Reading side-chain swaps in an antibody against a helix-turn-helix protein

A lysine stood out from a helix at the target site, its positive charge met by acidic side chains of the antibody's light chain. Beside it lay a largely nonpolar patch covered by the heavy chain. The target was an HTH cro/C1-type domain-containing protein from Pseudomonadota, and the binder was an antibody Fv.

Target sequence: MSSHQALVTPSQLGLILQATRKTHSLSQAALAKRIGLSQSRVSQLEQHAEELSVGQLLAWCAALDLQLAIGTRDGSADAQRFTEW

Starting antibody: VH: EVQLVQSGAEVKKPGASVKVSCKASGYTFNIYVMHWVRQAPGQGLEWIGGILLFIGLPKYRQKFQGRVTMTADTSTSTVYMELSSLRSEDTAVYYCARTRFYKTSSGNALVIDVWGQGTLVTVSS VL: DVQVTQSPSSLSASVGDRVTITCRSSQSLLDDDGKNELSWYLHKPGKAPQLLIYEASNRASGVPDRFSGSGSGTDFTLTISSLQPEDFATYYCMQDRYMPYTFGQGTKVEIK

Modelled complex:
């Protein structure tokens, strides 16, 4: 199974980050401490991931053992979804 | 409509392994957690573990650690649970169950809501 | 592990009765956002479990108004305001604040 999946929308990103945090058994407060944010800011960003800076997203991924990758588009349905945000 | 369809009933001998499949349809497969829950005869529901489909990250209840493996195949939208070193106590109906997103005024609720039909696994000598 | 304990373990009631089932958690289920991470399920023999209530008090999609949930922290209640013939089932609470996720022992509701 590939460990890389296409990100499609900010709302999907928020849900993925929330689900990943819960799967690691981390509270919002615990994650916040790891990445230098308040608990309330973590809560807000899980709901509104479009507000994440690139720096915050990278720190968040590092805290959750996630890796960001950038690749070329392959002309699939994923490319279609990216054009609609 | 979201549906989870599980593989058919299995009869196994002690010491064998079983691999139960759970095929999903009607939604974007990869953004949810798939959980596995079982019910032994005369017993309540027991959470076995779950797998975060986006990255293939599994978490297992301690008592199953080392005997259970959860995997996913995104190309077929199918999740698998394999339980090894079977004992008679593992006789149960095994359910896959997916989270559903509920948006509330206070945020997102990711709640186990969509269930497969169950797969009876019988372990007998 | 967080234990969740249901009471009673079984009950018999008539159609139209008000039924109350309690669930007590060994630790608070109130999360950082002030949400109680407790759900109620209905389970009939030969069928998949069905979500009734999430976050202690919210009815899941398609669940009749006669089902309601209440409580916070460690003490939770499922109420069926007027029991119907189709409500014969075993009911479970489940906590999902702490892994491993845990279910109550179940409450079997039998229709007289």
């Amino acid at each position: 199974m590939s460990s890389h999946q296409a990100l499609v929308t900010p709302s999907q990103l928020g849900l993925i980050l929330q689900a990943t945090r819960k799967t690691h058994s981390l509270s919002q407060a615990a994650l916040a401490k790891r990445i230098g944010l308040s608990q309330s800011r973590v809560s807000q960003l899980e709901q509104h991931a479009e507000e994440l800076s690139v720096g915050q997203l990278l720190a968040w991924c590092a805290a959750l053992d996630l890796q960001l990758a950038i690749g070329t588009r392959d002309g699939s349905a994923d490319a279609q979804r990216f054009t609609e945000w | 409509e979201v549906q989870l369809v599980q593989s058919g009933a299995e009869v196994k001998k002690p010491g064998a392994s079983v691999k139960v499949s759970c095929k999903a349809s009607g939604y974007t497969f990869n953004i949810y957690v798939m959980h596995w829950v079982r019910q032994a005869p005369g017993q309540g529901l027991e959470w076995i573990g779950g797998i975060l489909l986006f990255i293939g990250l599994p978490k297992y209840r301690q008592k199953f650690q080392g005997r259970v493996t959860m995997t996913a195949d995104t190309s077929t939208s199918t999740v698998y649970m394999e339980l090894s070193s079977l004992r008679s106590e593992d006789t149960a109906v095994y359910y896959c169950a997916r989270t559903r997103f509920y948006k509330t005024s206070s945020g997102n609720a990711l709640v186990i809501d969509v269930w497969g039909q169950g797969t009876l696994v019988t372990v007998s000598s | 592990d967080v234990q969740v304990t249901q009471s009673p373990s079984s009950l018999s009631a008539s159609v139209g009765d008000r039924v109350t089932i309690t669930c007590r958690s060994s630790q608070s289920l109130l999360d950082d956002d002030g949400k109680n991470e407790l759900s109620w399920y209905l389970h009939k023999p030969g069928k998949a479990p069905q979500l009734l209530i999430y976050e202690a008090s919210n009815r899941a999609s398609g669940v009749p108004d006669r089902f309601s949930g209440s409580g916070s922290g460690t003490d939770f209640t499922l109420t069926i305001s007027s029991l119907q013939p189709e409500d014969f089932a075993t009911y479970y609470c489940m906590q999902d604040r702490y892994m491993p996720y845990t279910f109550g022992q179940g409450t079997k509701v039998e229709i007289k």

All structures and binding effects here were predicted by a model, and experiments might show otherwise. Numbering runs sequentially along each chain. Antibody residues are marked heavy or light, and the rest belong to the target. Each step was compared with the parent, the best design up to that point.

Step 1 swapped heavy Leu52 to Ile and light Met99 to Pro, and the modelled interaction got stronger. The isoleucine kept the leucine's contacts with target Ala19 and Thr20, while the proline only grazed Thr23, where the methionine had rested. The backbone of heavy Leu53 and Phe54 gained hydrogen bonds to target Gln5, so the β-branched isoleucine may have settled its loop, though neither swap was tested alone. Both entered the parent.

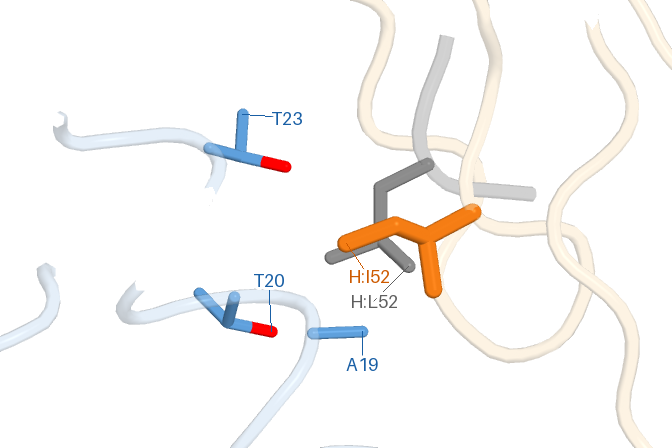
Heavy Leu52 to Ile, with the old side chain gray, the new one orange, and target Ala19, Thr20 and Thr23 blue. Only one of the repeated predictions is pictured each time, with dashes for its possible hydrogen bonds; only those that persist from model to model count as bonds in the text.

In step 2, heavy Phe54 to Ile and heavy Asn108 to Gln had a negative predicted effect. The ring had covered target Gln5, Ala6, Leu7 and Ile16, whereas isoleucine reached only Gln5 and Ile16. The glutamine kept a side-chain hydrogen bond to target Gln18 but lost the backbone one. Either loss could have mattered, and the parent stayed.

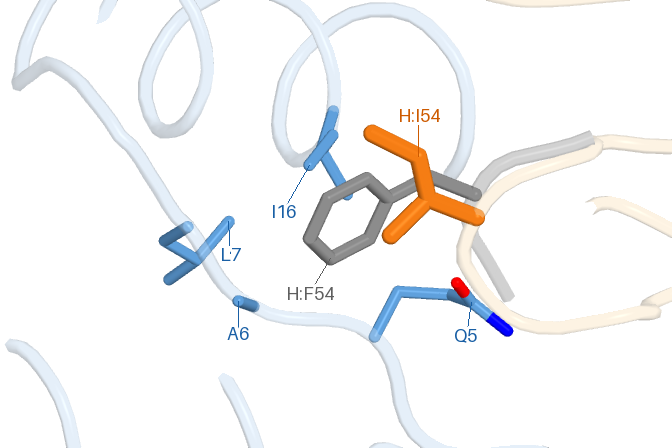
Heavy Phe54 to Ile beside target Gln5, Ala6, Leu7 and Ile16.

Step 3, heavy Phe101 to Tyr with heavy Lys103 to Thr, was expected to reduce affinity. Either ring lay against target Leu15, but threonine gave up the lysine's faint contact with Gln47 and His48. Heavy Asn108 also lost its packing on target Leu15 and its backbone bond to Gln18, suggesting a disturbed CDR-H3 loop. Neither swap was kept.

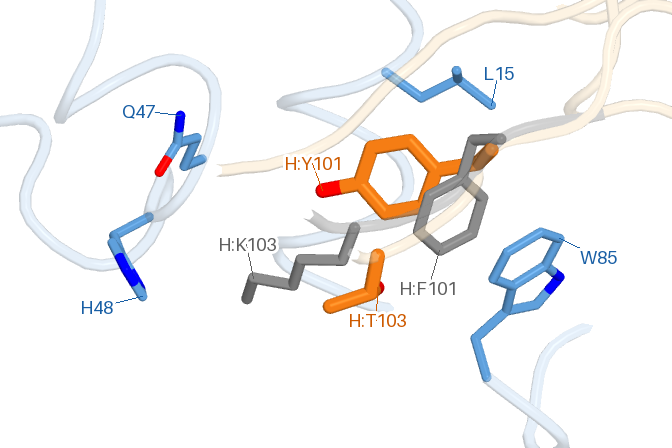
Heavy Phe101 to Tyr and Lys103 to Thr, with target Leu15, Gln47 and His48.

Step 4 combined heavy Ile52 to Trp, Thr104 to Ser and Leu110 to Tyr, and the modelled interaction got much weaker. The variant had no reliable pose and was dropped. In the parent, heavy Ile52 and Leu110 both sat against target Ala19, so large rings may have crowded that helix.

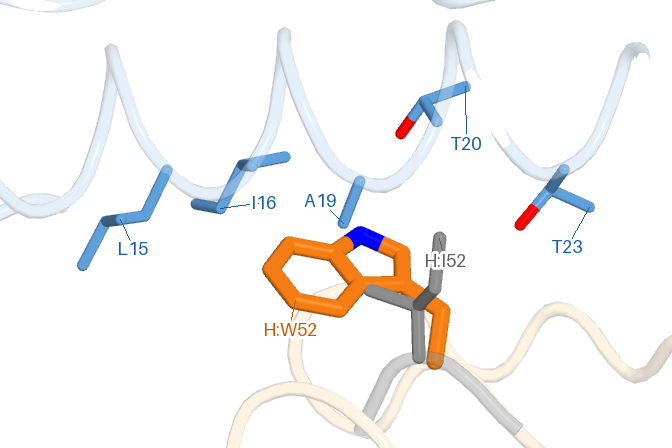
Heavy Ile52 to Trp, laid onto the parent's pose near target Ile16, Ala19, Thr20 and Thr23.

Heavy Phe54 to Gln and heavy Lys59 to Asn, in step 5, left predicted affinity about unchanged. The glutamine retained only target Ile16, and the asparagine touched Thr23 as the lysine had. New contacts may have compensated: heavy Tyr32 met target Gln12 and Leu15, and heavy Thr74 hydrogen-bonded to target Gln5. The parent was retained.

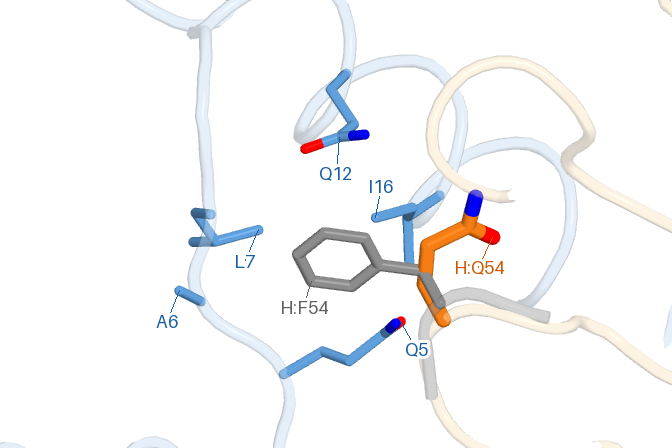
Heavy Phe54 to Gln beside target Gln5, Leu7, Gln12 and Ile16.

Step 6 swapped heavy Ser106 to Asn and light Asp33 to Leu, with a strongly negative predicted effect. The serine had scarcely reached the target, but the aspartate had hydrogen-bonded to Gln28, Gln39 and Ser43. Leucine lay against this polar cluster with no way to bond to it, the likelier cause of the decline. The pair was discarded.

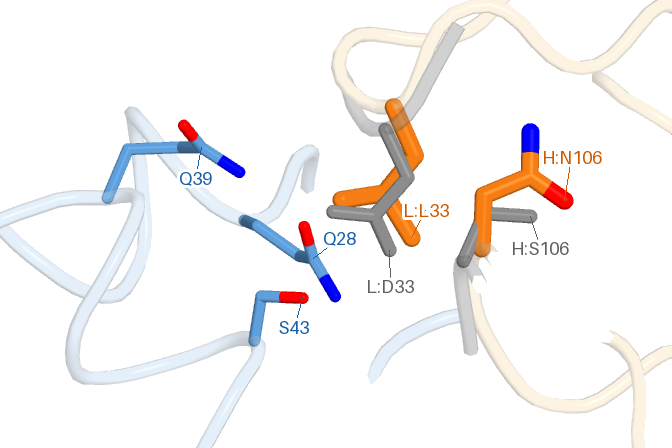
Light Asp33 to Leu and heavy Ser106 to Asn, with target Gln28, Gln39 and Ser43.

In step 7, heavy Phe54 to Tyr and light Asp33 to Tyr were expected to reduce affinity sharply, and were set aside. The pose was too uncertain to read contacts from. A bulky ring plausibly could not reproduce the short aspartate's hydrogen bonds, although the heavy swap may have contributed.

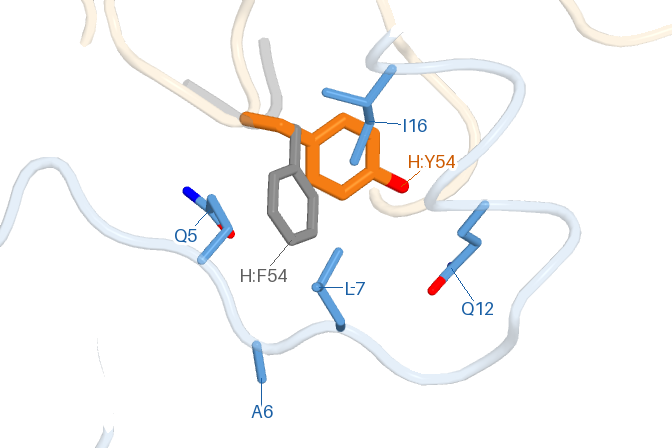
Heavy Phe54 to Tyr beside target Gln5, Leu7, Gln12 and Ile16.

With heavy Ile55 to Met and heavy Leu110 to Lys in step 8, the modelled interaction got weaker. Methionine preserved the contacts with target Thr20 and Leu66. The lysine, however, traded packing on target Gln18 and Ala19 for a place near Lys22, the site's prominent lysine, and the pose shifted. Repulsion between the positive charges was a likely cause, and the parent stood.

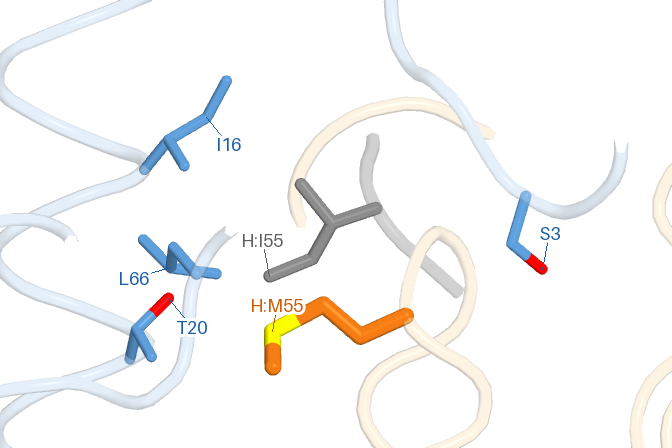
Heavy Ile55 to Met near target Ile16, Thr20 and Leu66.

Step 9 took heavy Ile52 to Leu and heavy Ile55 to Ser, and the predicted effect was strongly negative. The small, polar serine lost the isoleucine's hold on target Thr20 and Leu66, while the leucine exchanged Ala19 for Thr23. The backbone bonds to target Gln5 also disappeared. Poorer nonpolar coverage probably added to the cost of disturbing this loop, and neither swap survived.

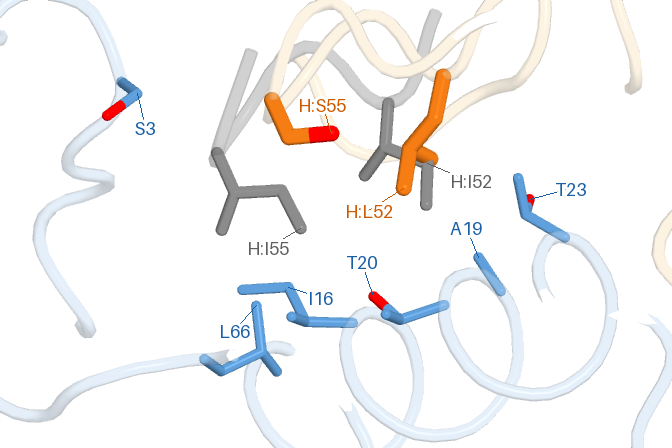
Heavy Ile52 to Leu and Ile55 to Ser, with target Ala19, Thr20, Thr23 and Leu66.

Step 10 joined heavy Phe54 to Tyr, heavy Phe101 to Trp and light Pro99 to Ser, greatly weakening the modelled interaction. The tyrosine gained a hydrogen bond to target Gln12 but left Ala6 and Leu7, the tryptophan stayed on Leu15, and the serine's backbone bonded to Ser25. Heavy Asn108 lost a hydrogen bond to target Gln18. These mixed changes did not readily explain so large a drop. All were rejected.

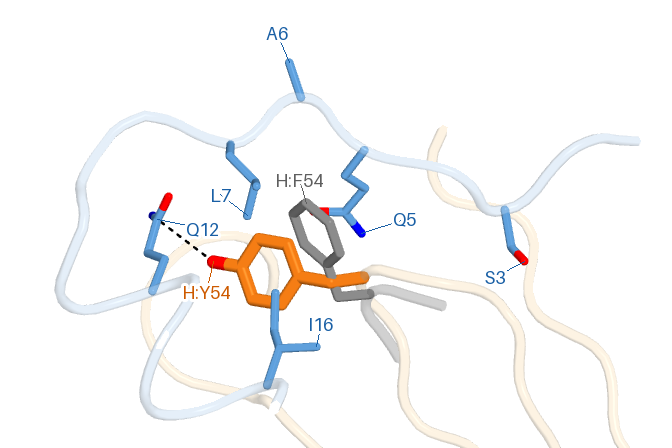
Heavy Phe54 to Tyr near target Gln5, Ala6, Leu7, Gln12 and Ile16.

Heavy Gly107 to Ser and light Asp32 to Gln, in step 11, were expected to reduce affinity greatly. No dependable pose emerged, and the parent remained. Its aspartate hydrogen-bonded to the backbone of target Gln28 and Ala29, a close arrangement that a longer, neutral side chain might not match. Replacing the flexible glycine could also have strained CDR-H3.

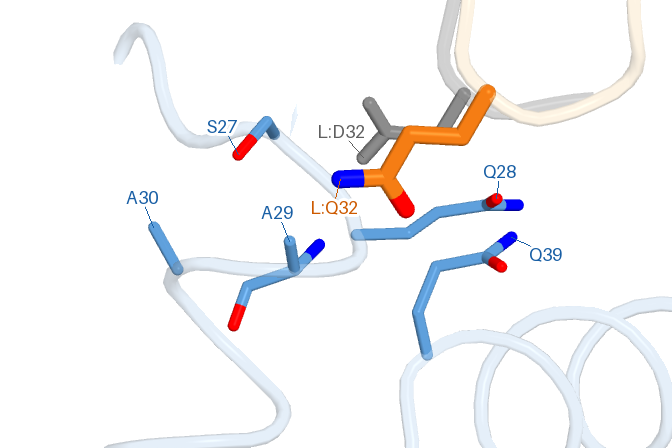
Light Asp32 to Gln, laid onto the parent's pose near target Gln28, Ala29 and Gln39.

For step 12, heavy Ile52 to Thr with light Asp32 to Thr, the predicted effect was again strongly negative. The variant could not be placed with confidence and was dropped. Threonine offers less nonpolar surface than isoleucine and lacks aspartate's carboxylate, so either swap could have hurt.

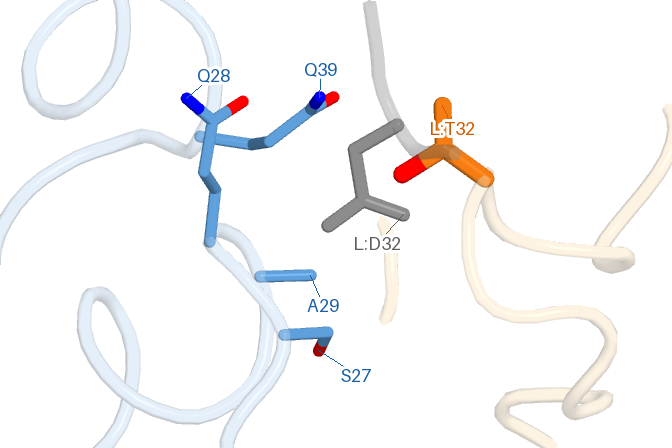
Light Asp32 to Thr beside target Ser27, Gln28, Ala29 and Gln39.

Step 13 swapped heavy Thr99 to Val, light Asp33 to Asn and light Pro99 to Met, which together were expected to enhance affinity. Asparagine kept the hydrogen bonds to target Gln28, Gln39 and Ser43, suggesting that they needed no charge. The restored methionine lay against target Thr23, with its backbone bonded to Ser25, and heavy Tyr32 gained contact with target Gln12 and Leu15. The valine, like the threonine, made no lasting contact. No single swap could be credited, and all passed into the new parent.

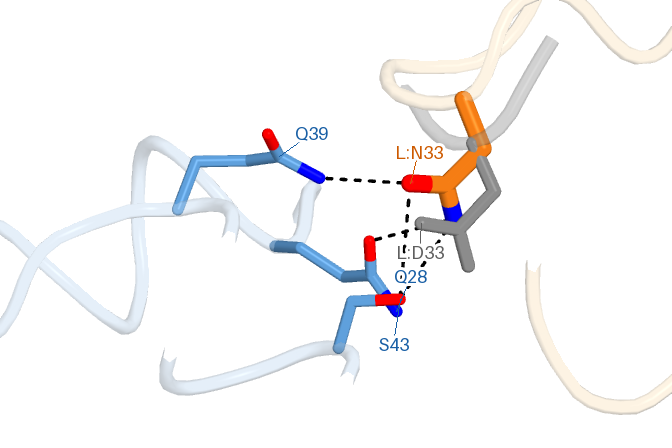
Light Asp33 to Asn beside target Gln28, Gln39 and Ser43.

In step 14, heavy Phe54 to Leu, light Asn33 to Met and light Tyr101 to Gln made the modelled interaction much weaker. Leucine lost target Gln5 and Leu7, and glutamine lost a glancing contact with Lys22. Methionine merely rested on target Ser43, forfeiting the asparagine's hydrogen bonds. As in step 6, that loss was probably costly, and the parent stayed.

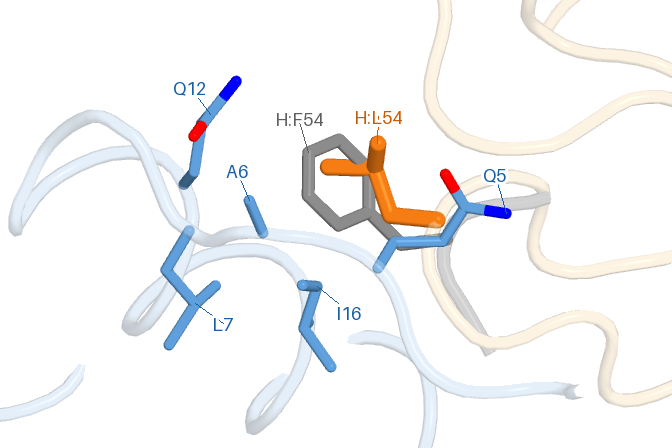
Heavy Phe54 to Leu near target Gln5, Leu7, Gln12 and Ile16.

Step 15 paired heavy Ile52 to Thr with heavy Phe54 to Leu, for a large negative predicted effect. Packing across target Ala19, Thr20 and Thr23 gave way to a hydrogen bond with Thr23, and the leucine missed Leu7 and Gln12. New polar contact apparently did not repay the lost packing. Neither swap was carried forward.

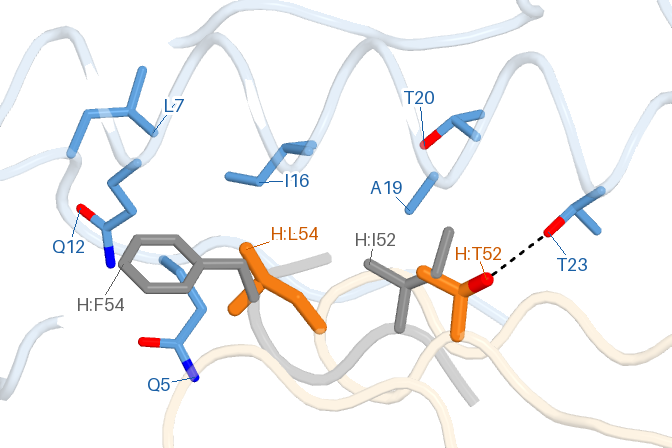
Heavy Phe54 to Leu and Ile52 to Thr, with target Gln5, Ile16, Ala19 and Thr23.

Heavy Pro58 to Thr and light Tyr101 to Asn, in step 16, had a positive predicted effect. Neither new residue steadily touched the target, and the tyrosine had only brushed Lys22. Heavy Leu57 took over target Thr23 from heavy Ile52, but the contacts offered no clear reason for the gain. This variant became the parent.

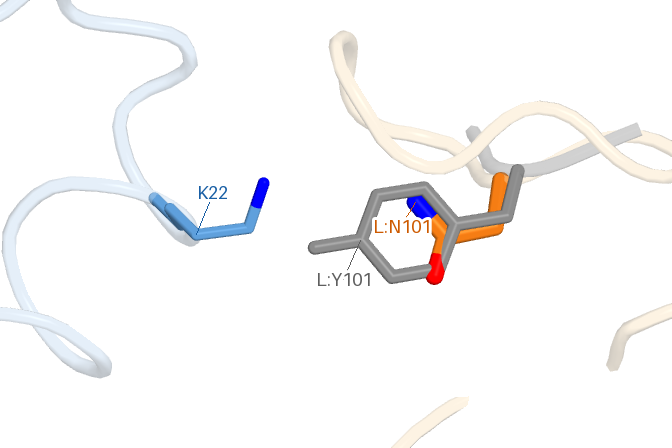
Light Tyr101 to Asn near target Lys22.

Step 17, with heavy Ile52 to Leu, light Met99 to Leu and light Asn101 to Tyr, was expected to reduce affinity. The heavy leucine still met target Ala19 and Thr20, and the tyrosine lay against Lys22. The light leucine, though, only skimmed target Lys22, Thr23 and Ser25, which the methionine had engaged. That loss or either reversion could have been responsible, and none was kept.

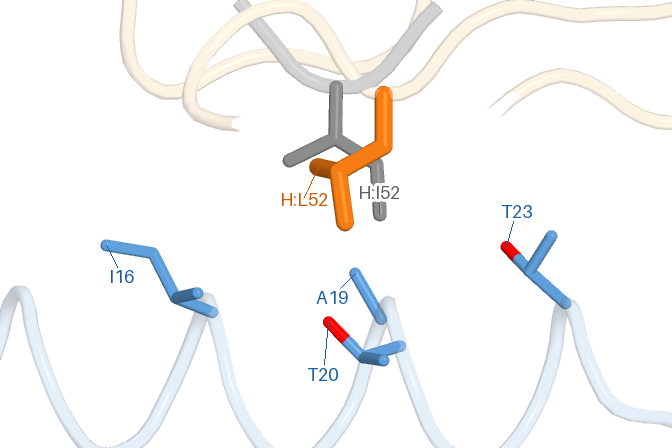
Heavy Ile52 to Leu beside target Ile16, Ala19, Thr20 and Thr23.

The best design overall came from step 16, with a confidently modelled interface and a much stronger predicted interaction than the start. It differed from the start by heavy Ile52, Thr58 and Val99, and light Asn33 and Asn101.

Final antibody: VH: EVQLVQSGAEVKKPGASVKVSCKASGYTFNIYVMHWVRQAPGQGLEWIGGIILFIGLTKYRQKFQGRVTMTADTSTSTVYMELSSLRSEDTAVYYCARVRFYKTSSGNALVIDVWGQGTLVTVSS VL: DVQVTQSPSSLSASVGDRVTITCRSSQSLLDDNGKNELSWYLHKPGKAPQLLIYEASNRASGVPDRFSGSGSGTDFTLTISSLQPEDFATYYCMQDRYMPNTFGQGTKVEIK

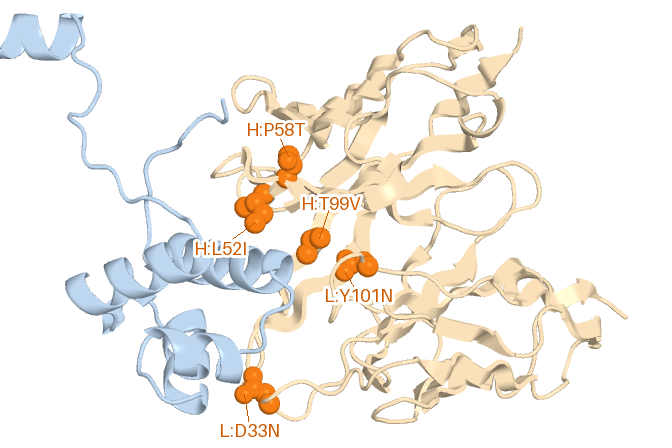
The final complex, with the target pale blue, the antibody pale orange and side chains that differ from the start as orange spheres.

On the heavy side, the predictions favored closely fitted nonpolar side chains: heavy Ile52 on target Ala19 and Thr20, heavy Ile55 by target Ile16, heavy Phe101 on target Leu15, and heavy Leu110 across target Gln18, Ala19 and Lys22. Heavy Phe54 bridged the target's N-terminal loop and Ile16, although glutamine was tolerated there in one pairing. Heavy Asn108 added hydrogen bonds to target Gln18.

On the light side, they favored short polar groups, with light Asp32 at the backbone of target Gln28 and Ala29, and light Asn33 or Asp33 among target Gln28, Gln39 and Ser43. Light Met99 covered target Lys22 and Thr23, while light Glu37 and Asp96, never varied, held that lysine. Because swaps came in groups, each preference remained an inference. The predictions argued against a positive charge beside target Lys22, nonpolar or bulky residues in the polar cluster, and either oversized rings or small polar side chains against the helix's nonpolar face.